Target, a LysR substrate-binding domain-containing protein from Burkholderia gladioli: MIATRIGAFRPVVCVSPALLEKRGIPGTPADLADMPCVRFNGPMFSPDWSFRCPDTGRLVILPISPRLQVSSPDAAVDAAIRGLGFTQLLHYHVAEAVDAGKLEIVLDSFELDTVPIQLVHVSRNMMPLKLRRFLDFATPRFRESLSRFARQT

Starting design, a 63-residue minibinder: MAIKLFVHYDEKSDKISFSVQNPGGYKIRLRFKKEDGDDYLYLVDKDNGSKLLPLKLEEFFKD

A model of the two together, with the target as the first chain:
Amino acid sequence: MIATRIGAFRPVVCVSPALLEKRGIPGTPADLADMPCVRFNGPMFSPDWSFRCPDTGRLVILPISPRLQVSSPDAAVDAAIRGLGFTQLLHYHVAEAVDAGKLEIVLDSFELDTVPIQLVHVSRNMMPLKLRRFLDFATPRFRESLSRFARQT
Amino acid sequence: MAIKLFVHYDEKSDKISFSVQNPGGYKIRLRFKKEDGDDYLYLVDKDNGSKLLPLKLEEFFKD
Repeated sequence: MIATRIGAFRPVVCVSPALLEKRGIPGTPADLADMPCVRFNGPMFSPDWSFRCPDTGRLVILPISPRLQVSSPDAAVDAAIRGLGFTQLLHYHVAEAVDAGKLEIVLDSFELDTVPIQLVHVSRNMMPLKLRRFLDFATPRFRESLSRFARQT
Repeated sequence: MAIKLFVHYDEKSDKISFSVQNPGGYKIRLRFKKEDGDDYLYLVDKDNGSKLLPLKLEEFFKD
């Protein structure tokens, strides 16, 4: 099996401008302990938020006592836009809201490494022609469409 | 950790098929969908229906 990278997703913390003005800009993940937080709660999701310390490169795990837990990323985005709390999601969930000025990204220096997204398939010497033609067609198009989600805004 | 989109060719059905391994708990999937008479392949988050990547298949093939 071969892994072909087509993009990467950036984990970000977002907040509404109004809530950010009211509560102040967090300087470190520890500052979020006193902030209202909205947690996306997936089936295999950790209850704690993870960050990377820029000075040491070490993992920082912040226990969250969320004001609100939601079961979908769109619900977390909506709650954050409404000013209910800070939320940690992948950039692709919030990109539209950030572009529209409805959310702001904070703690960007503490972001975990991006999450790569990969196509996994058989090697080219074992590859059926239809699969090879599909991958040759799809790979550059996936890369183009996903390129914006790995970038810092 | 990586999001893995497994891509297979099934000789019996003569079709490209997909499966997803996502250790982050996000339910990212590949889906075929017809919109406005055109066939598309989407990368979607099923829980919220977000569409990350429309790939119009009529430029190559429907399946």

The site combined a strand edge with a largely hydrophobic surface. The binder's first strand formed backbone hydrogen bonds to target Pro116, Gln118 and Val120, while its sheet and helix covered target helical residues including Leu131, Phe134, Phe137 and Phe142. Polar contacts reached target Asp74, Tyr92, His93 and Lys130. All structures and binding outcomes described here were computed, not measured. Each round introduced mutations into the best binder so far, termed the template.

## Round 1: M1R and V7I

Binder Met1 grazed target Val115 and Pro116, and binder Val7 lay against target Leu119, Leu131 and Phe134. In the M1R/V7I variant, predicted recognition of the target was about equal to that of the template, which was retained. Arg1 remained peripheral. Ile7 kept the backbone bond to target Val120 but lost target Phe134, suggesting that the extra bulk offered little.

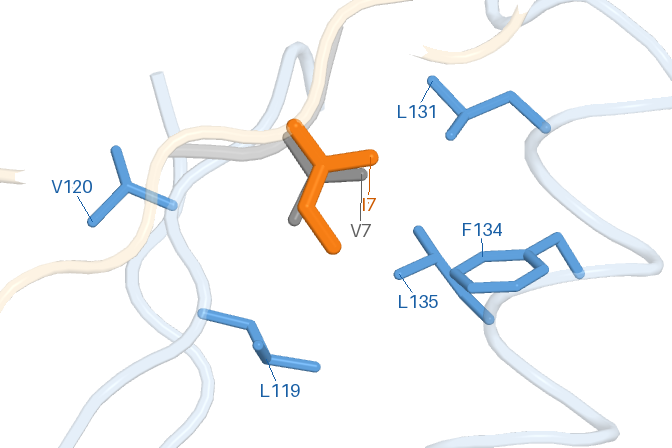
V7I with target Leu119, Val120, Leu131, Phe134 and Leu135; close-ups show the old side chain in gray, the new in orange and target residues in blue. Throughout, dashed lines are the polar contacts of just the one model drawn; only those that persist from model to model count as bonds in the text.

## Round 2: K4Q and Y26I

Binder Lys4, in the first strand, contacted target Val120, and binder loop residue Tyr26 met target Leu90. Relative to the template, K4Q/Y26I was predicted to bind about the same and was not adopted. Both contacts persisted, and Gln4 added a hydrogen bond to target Gln118, while binder Glu59 left target Phe137. These small changes may have offset one another.

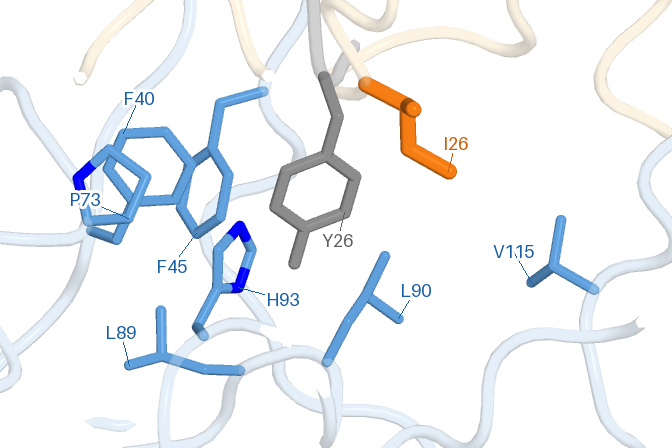
Y26I amid target residues including Phe40, Leu90, His93 and Val115.

## Round 3: L5K and H8K

Binder Leu5, central to the paired strand, rested on target Ile117 and Leu119; binder His8 only brushed target Met1. The computed effect of L5K/H8K was strongly unfavorable for binding, and the pair was discarded. The variant could not be placed reliably on the target. Burying a lysine charge among aliphatic side chains was a plausible cause, although H8K may have contributed.

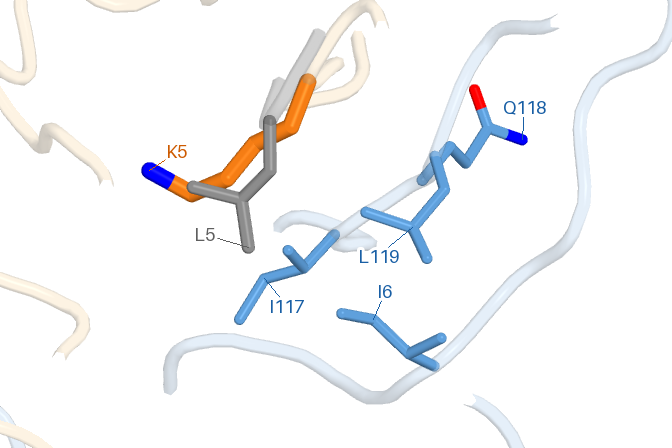
L5K with target Ile6, Ile117, Gln118 and Leu119.

## Round 4: I3Y and H8E

In the same binder strand, Ile3 contacted target Phe9, Val115 and Ile117, and His8 lightly touched target Met1. In the models, the I3Y/H8E mutant looked comparable to the template, which stayed in place. Tyr3 preserved the contacts of isoleucine, and Glu8 had no stable partner. Position 3 apparently had room for an aromatic ring, with some rearrangement of packing elsewhere.

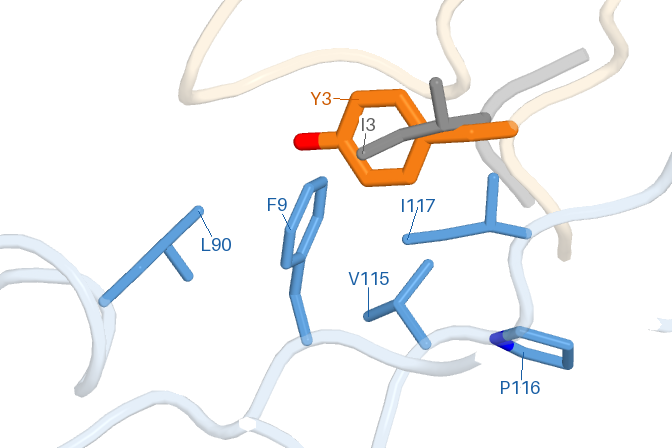
I3Y with target Phe9, Leu90, Val115, Pro116 and Ile117.

## Round 5: I3T and L43K

Binder Ile3 shared target Ile117 with binder Leu43, a fourth-strand residue that also reached target Leu146. With I3T/L43K, predicted binding moved downward, and the template was kept. No dependable bound structure emerged. Both mutations put polarity against a hydrophobic surface, so either could have been responsible.

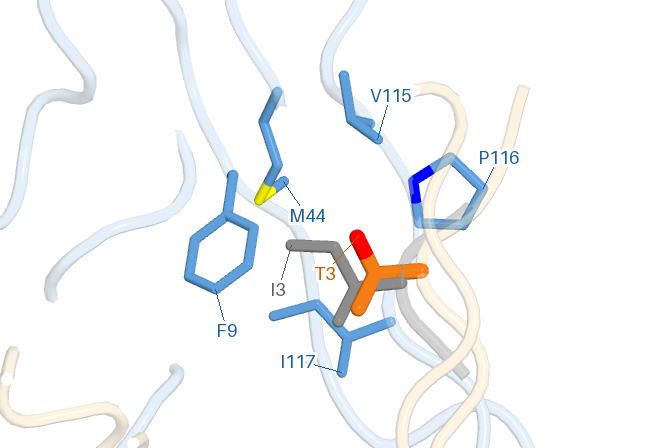
I3T with target Phe9, Met44, Val115, Pro116 and Ile117.

## Round 6: A2E and I16T

Binder Ala2 touched target Pro116, and binder Ile16, in the second strand, packed against target Lys130, Leu131 and Phe134. In the A2E/I16T variant, modelled recognition was poorer than in the template, and neither mutation was kept. The binding geometry was too uncertain to assign contacts. Threonine may have covered the target helix less well, or glutamate may have been ill suited beside the proline.

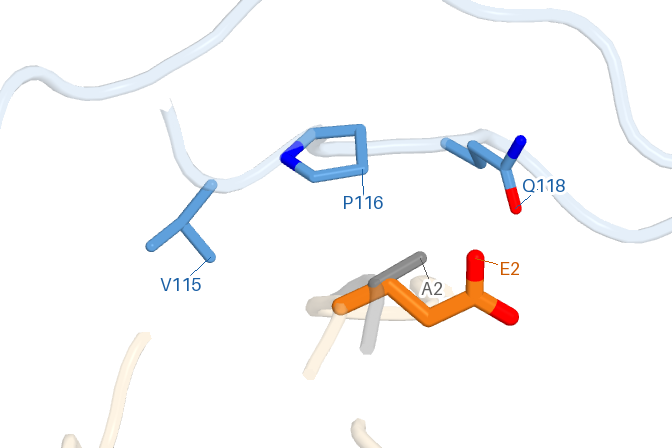
A2E with target Val115, Pro116 and Gln118.

## Round 7: D47L and P54E

Binder loop residue Asp47 scarcely reached target Pro73, and Pro54, in the binder's fifth strand, had no consistent target contact. Relative to the template, D47L/P54E was predicted to bind better, and it became the new template. Leu47 packed against target Pro43 and Pro73, whereas Glu54 stayed unengaged. A nonpolar side chain probably suited the proline rings better than a carboxylate, although D47L was not tested alone.

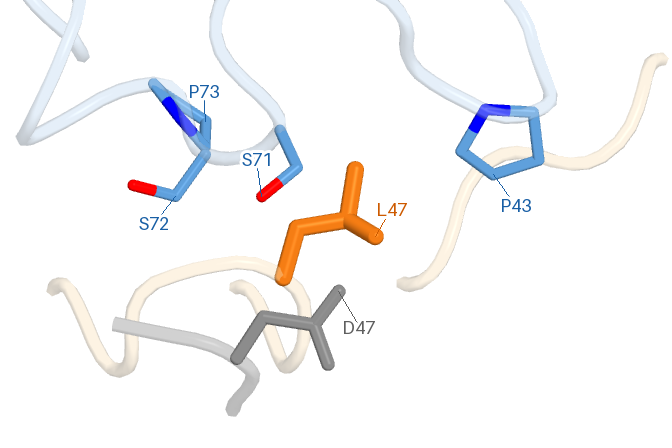
D47L with target Pro43, Ser71, Ser72 and Pro73.

## Round 8: Y26W and F60L

Binder Tyr26 now contacted target Leu90 and Val115, and Phe60, in the binder helix, lay against target Arg133. The Y26W/F60L mutant looked like an even trade in the predictions and was not adopted. Trp26 spread across target Phe40, Met44, Phe45, Leu90 and His93, but Leu60 only skimmed target Lys130 and Arg133. A gain at the loop may have balanced a loss at the helix.

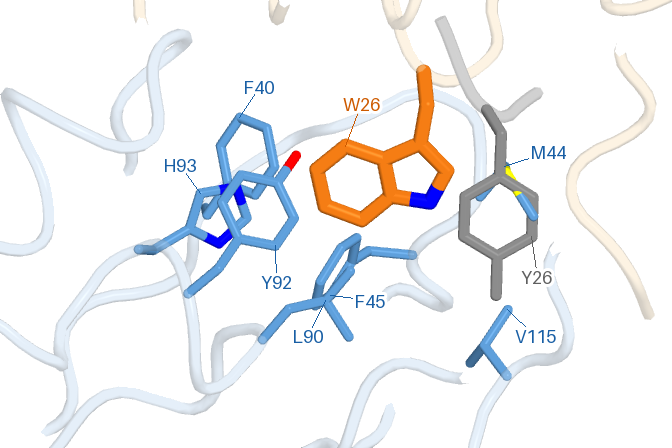
Y26W amid target residues including Phe40, Met44, Phe45, Leu90 and His93.

## Round 9: I3M and L52F

Binder Ile3 met target Phe9, Val115 and Ile117, and binder Leu52, in the fifth strand, met target Phe9, Tyr92 and Phe149. The direction of computed binding for I3M/L52F was downward, so the template stood. Met3 lost target Val115, Phe52 exchanged target Phe149 for Leu146, and binder Asn48 lost its hydrogen bond to target Asp74. Since both replacements were hydrophobic, shape was the likelier problem.

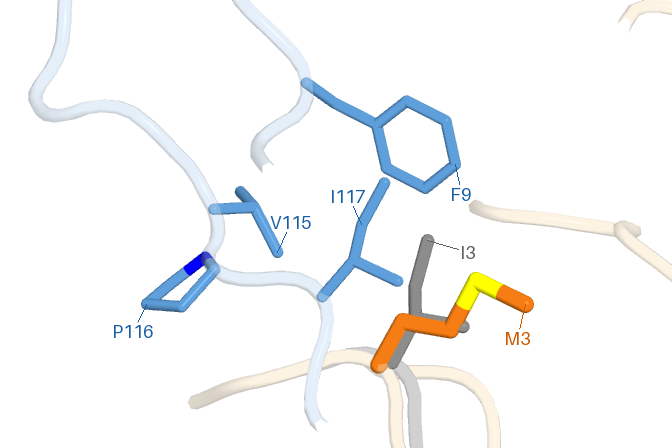
I3M with target Phe9, Val115, Pro116 and Ile117.

## Round 10: G25K and F60M

Binder loop residue Gly25 grazed target Met44, while binder Phe60 rested on target Arg133. In the G25K/F60M variant, predicted recognition roughly matched that of the template, which was retained. Lys25 reached target Phe45, Met60 made only marginal contact with target Lys130, and binder Asp14 lost its salt bridge to that lysine. The new loop contact may have compensated for these losses.

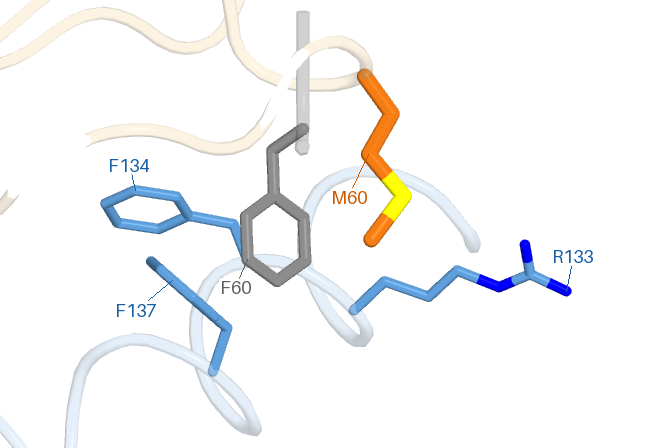
F60M with target Arg133, Phe134 and Phe137.

## Round 11: E11D and L57Q

Binder loop residue Glu11 had no stable partner, whereas Leu57, in the binder helix, contacted target Phe137. Relative to the template, E11D/L57Q was expected to bind worse and was dropped. Neither new residue engaged the target consistently, and binder Phe60 parted from target Arg133. Lost hydrophobic packing probably outweighed gains nearby, including a salt bridge from binder Asp63 to target Arg133.

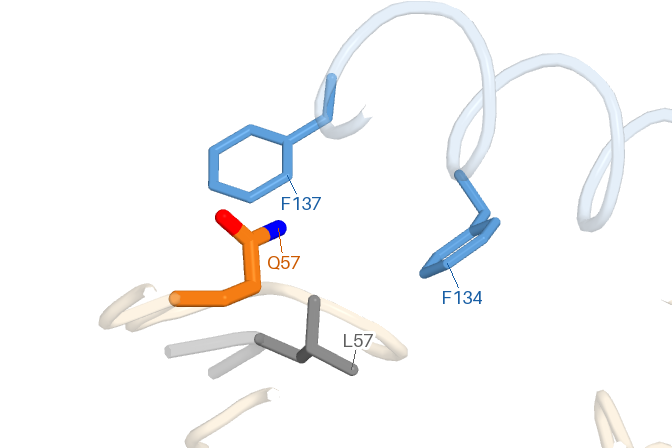
L57Q with target Phe134 and Phe137.

## Round 12: M1P and K56D

Binder Met1 brushed target Val115 and Pro116, and binder Lys56, in the fifth strand, brushed target Phe137. The predicted effect of M1P/K56D was favorable for binding, and both mutations entered the template. The new residues remained peripheral, so their own contacts did not explain the gain. Elsewhere, binder Glu11 reached target Pro128, and binder Glu59 gained packing with target Phe137 and a salt bridge to target Arg141, suggesting an indirect effect.

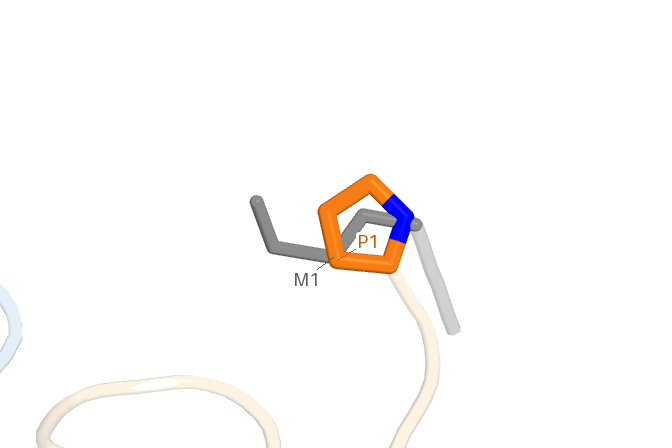
M1P, with no target residue near enough to be drawn.

## Round 13: P23D and G24S

Binder loop residues Pro23 and Gly24 lightly touched target Val115 and Met44, respectively. In the models, the P23D/G24S mutant looked like a step backward, and it was set aside. Asp23 had no lasting contact and Ser24 settled against target Val115, while binder Ala2 lost target Pro116 and Gln118. Replacing proline and glycine, which both shape turns, may have distorted the loop.

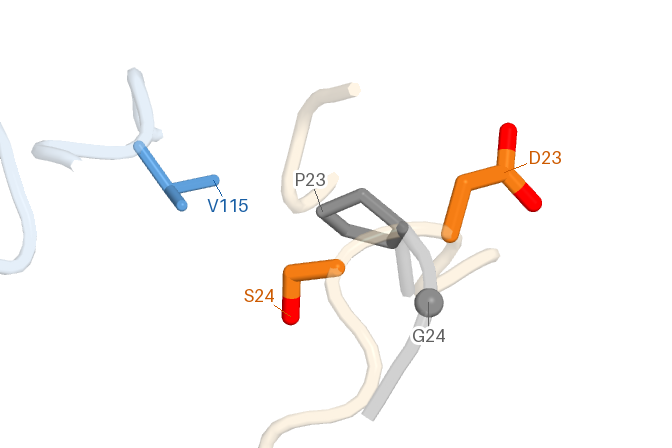
G24S and P23D near target Val115, with the old binder superposed on the new pose.

## Round 14: K51R and L53A

In the binder's fifth strand, Lys51 grazed target Arg148 and Phe149, and Leu53 contacted target Phe142 and Leu146. With K51R/L53A, predicted binding moved upward, and this variant became the template. Arg51 only skimmed target Arg148, while Ala53 kept the partners of leucine. Binder Leu5 and Leu43 regained target Ile117, and binder Ile3 regained target Val115, although some other contacts lapsed. The smaller alanine may have let the sheet seat better, but its contribution was not isolated.

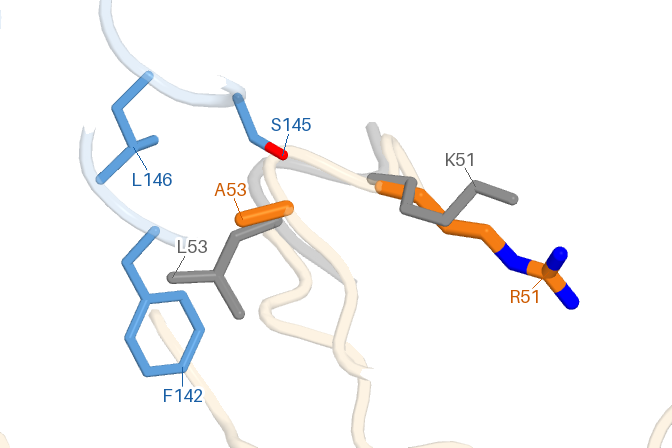
L53A and K51R with target Phe142, Ser145 and Leu146.

## Round 15: K4R and N48T

Binder Lys4 lay on target Val120, and binder loop residue Asn48 touched target Pro73 and hydrogen-bonded to target Asp74. In the K4R/N48T variant, computed recognition was poorer than in the template, which was kept. Arg4 added a hydrogen bond to target Gln118. Thr48 touched target Pro73 and Asp74 without a hydrogen bond, and binder Asp45 lost its bond to target His93. Threonine probably lacked the reach to sustain this polar patch.

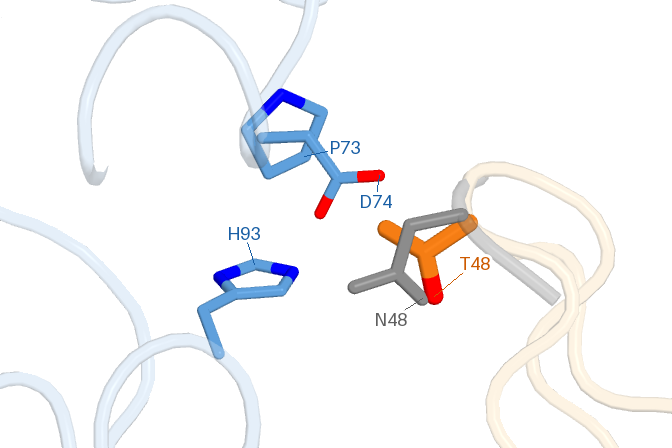
N48T with target Pro73, Asp74 and His93.

## Round 16: S19T and S50E

Binder Ser19 and Ser50, in the second and fifth strands, made no persistent target contacts. Relative to the template, S19T/S50E was predicted to bind worse and was not adopted. Thr19 remained unengaged, and Glu50 grazed target Tyr92 and His93. Binder Tyr26 and Leu47 both lost target Met44, suggesting that the longer, charged glutamate disturbed the loops.

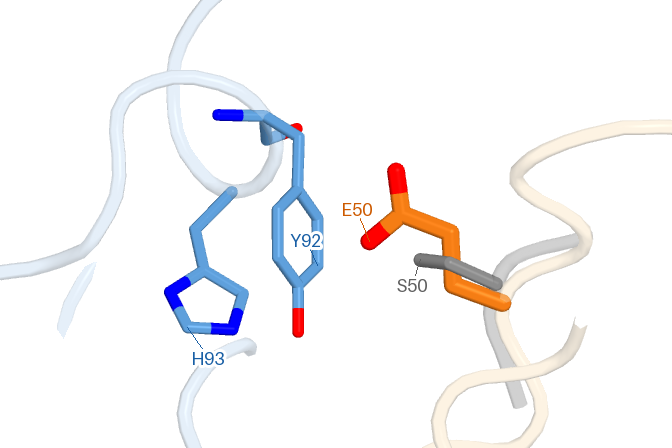
S50E with target Tyr92 and His93.

## Round 17: L47V and D63E

Binder Leu47 packed against target Met44 and Pro73, and the binder's terminal Asp63 formed a salt bridge with target Arg133. The modelled effect of L47V/D63E was unfavorable for binding, and the pair was discarded. Val47 made no stable contact, and Glu63 only brushed the arginine. Each mutation preserved chemical class, so side-chain length apparently mattered at one or both positions.

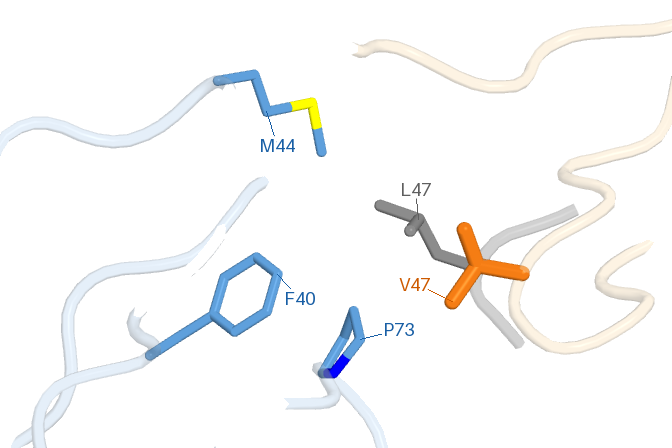
L47V with target Phe40, Met44 and Pro73.

## Round 18: N48T and S50E

Binder Asn48 hydrogen-bonded to target Asp74, while binder Ser50 had no regular partner. The N48T/S50E mutant looked like a setback in the predictions, leaving the template unchanged. Thr48 again lacked the hydrogen bond, Glu50 skimmed target Tyr92, and binder Tyr26 and Leu47 again lost target Met44. These recurring losses suggested that each mutation carried a cost.

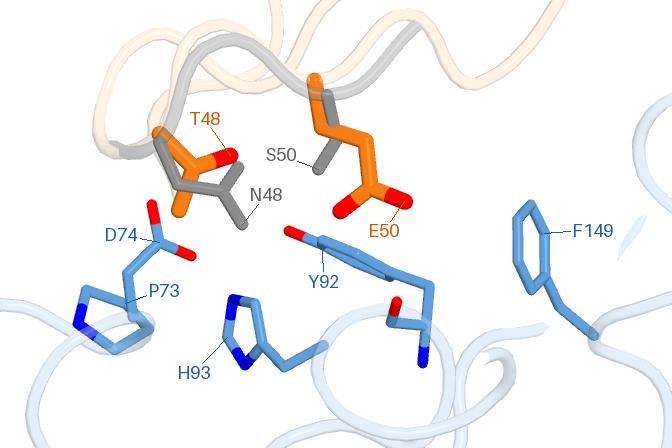
N48T and S50E with target Pro73, Asp74, Tyr92, His93 and Phe149.

## Round 19: G24S and S50E

Binder Gly24 lay at the fringe of target Pro43 and Met44, and binder Ser50 had no sustained contact. With G24S/S50E, predicted binding moved sharply downward, and the template was retained. Ser24 grazed target Met44, and Glu50 grazed target Tyr92 and His93. Binder Leu47, Ala53 and Leu55 lost target Met44, Leu146 and Phe134, respectively, while other contacts formed. The binder may have shifted, but the contacts did not fully explain so large a decline.

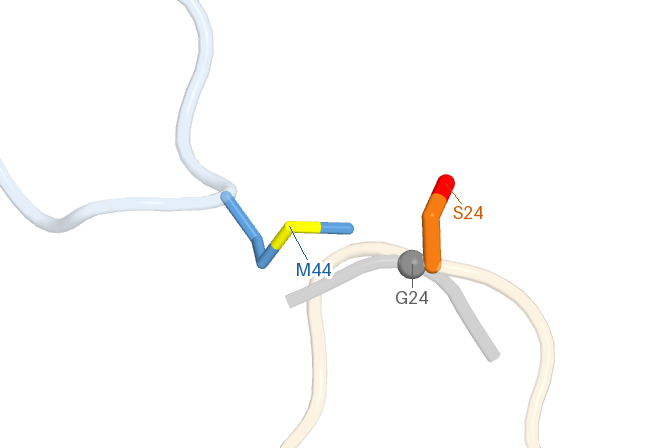
G24S with target Met44.

## Final design and requirements of the site

The best design, obtained in round 14: PAIKLFVHYDEKSDKISFSVQNPGGYKIRLRFKKEDGDDYLYLVDKLNGSRLAELDLEEFFKD

It carried M1P, D47L, K51R, L53A, P54E and K56D, had a confidently modelled interface, and was predicted to bind far better than the starting design.

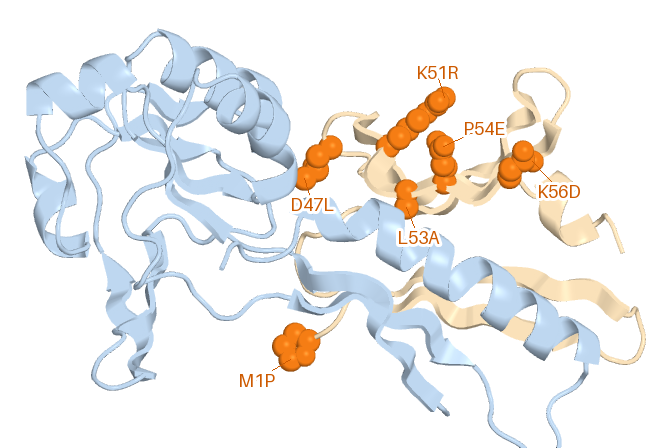
The final complex, with the target in pale blue, the binder in pale orange and side chains that differ from the start as orange spheres.

The predictions favored a binder strand paired with target Pro116, Gln118 and Val120, bearing hydrophobic side chains at binder positions 3, 5 and 7. Binder Ile16, Phe18, Leu43, Leu52 and Leu55 extended this nonpolar face across the target helices, and alanine sufficed at position 53. At the rim, the models favored leucine at binder position 47 against target Met44 and Pro73, asparagine at 48 for target Asp74, and aspartate at 45 for target Tyr92 and His93. Acidic binder residues 14, 59 and 63 paired with target Lys130, Arg141 and Arg133, respectively. Binder positions 26 and 60 tolerated other hydrophobic residues.

The predictions disfavored variants that placed lysine, threonine or glutamine in the nonpolar face (L5K, L43K, I3T, I16T, L57Q), reshaped it with I3M/L52F, shortened binder Leu47 or Asn48, or contained G24S or S50E. Because all mutations were made in pairs, these preferences at individual positions remained inferences.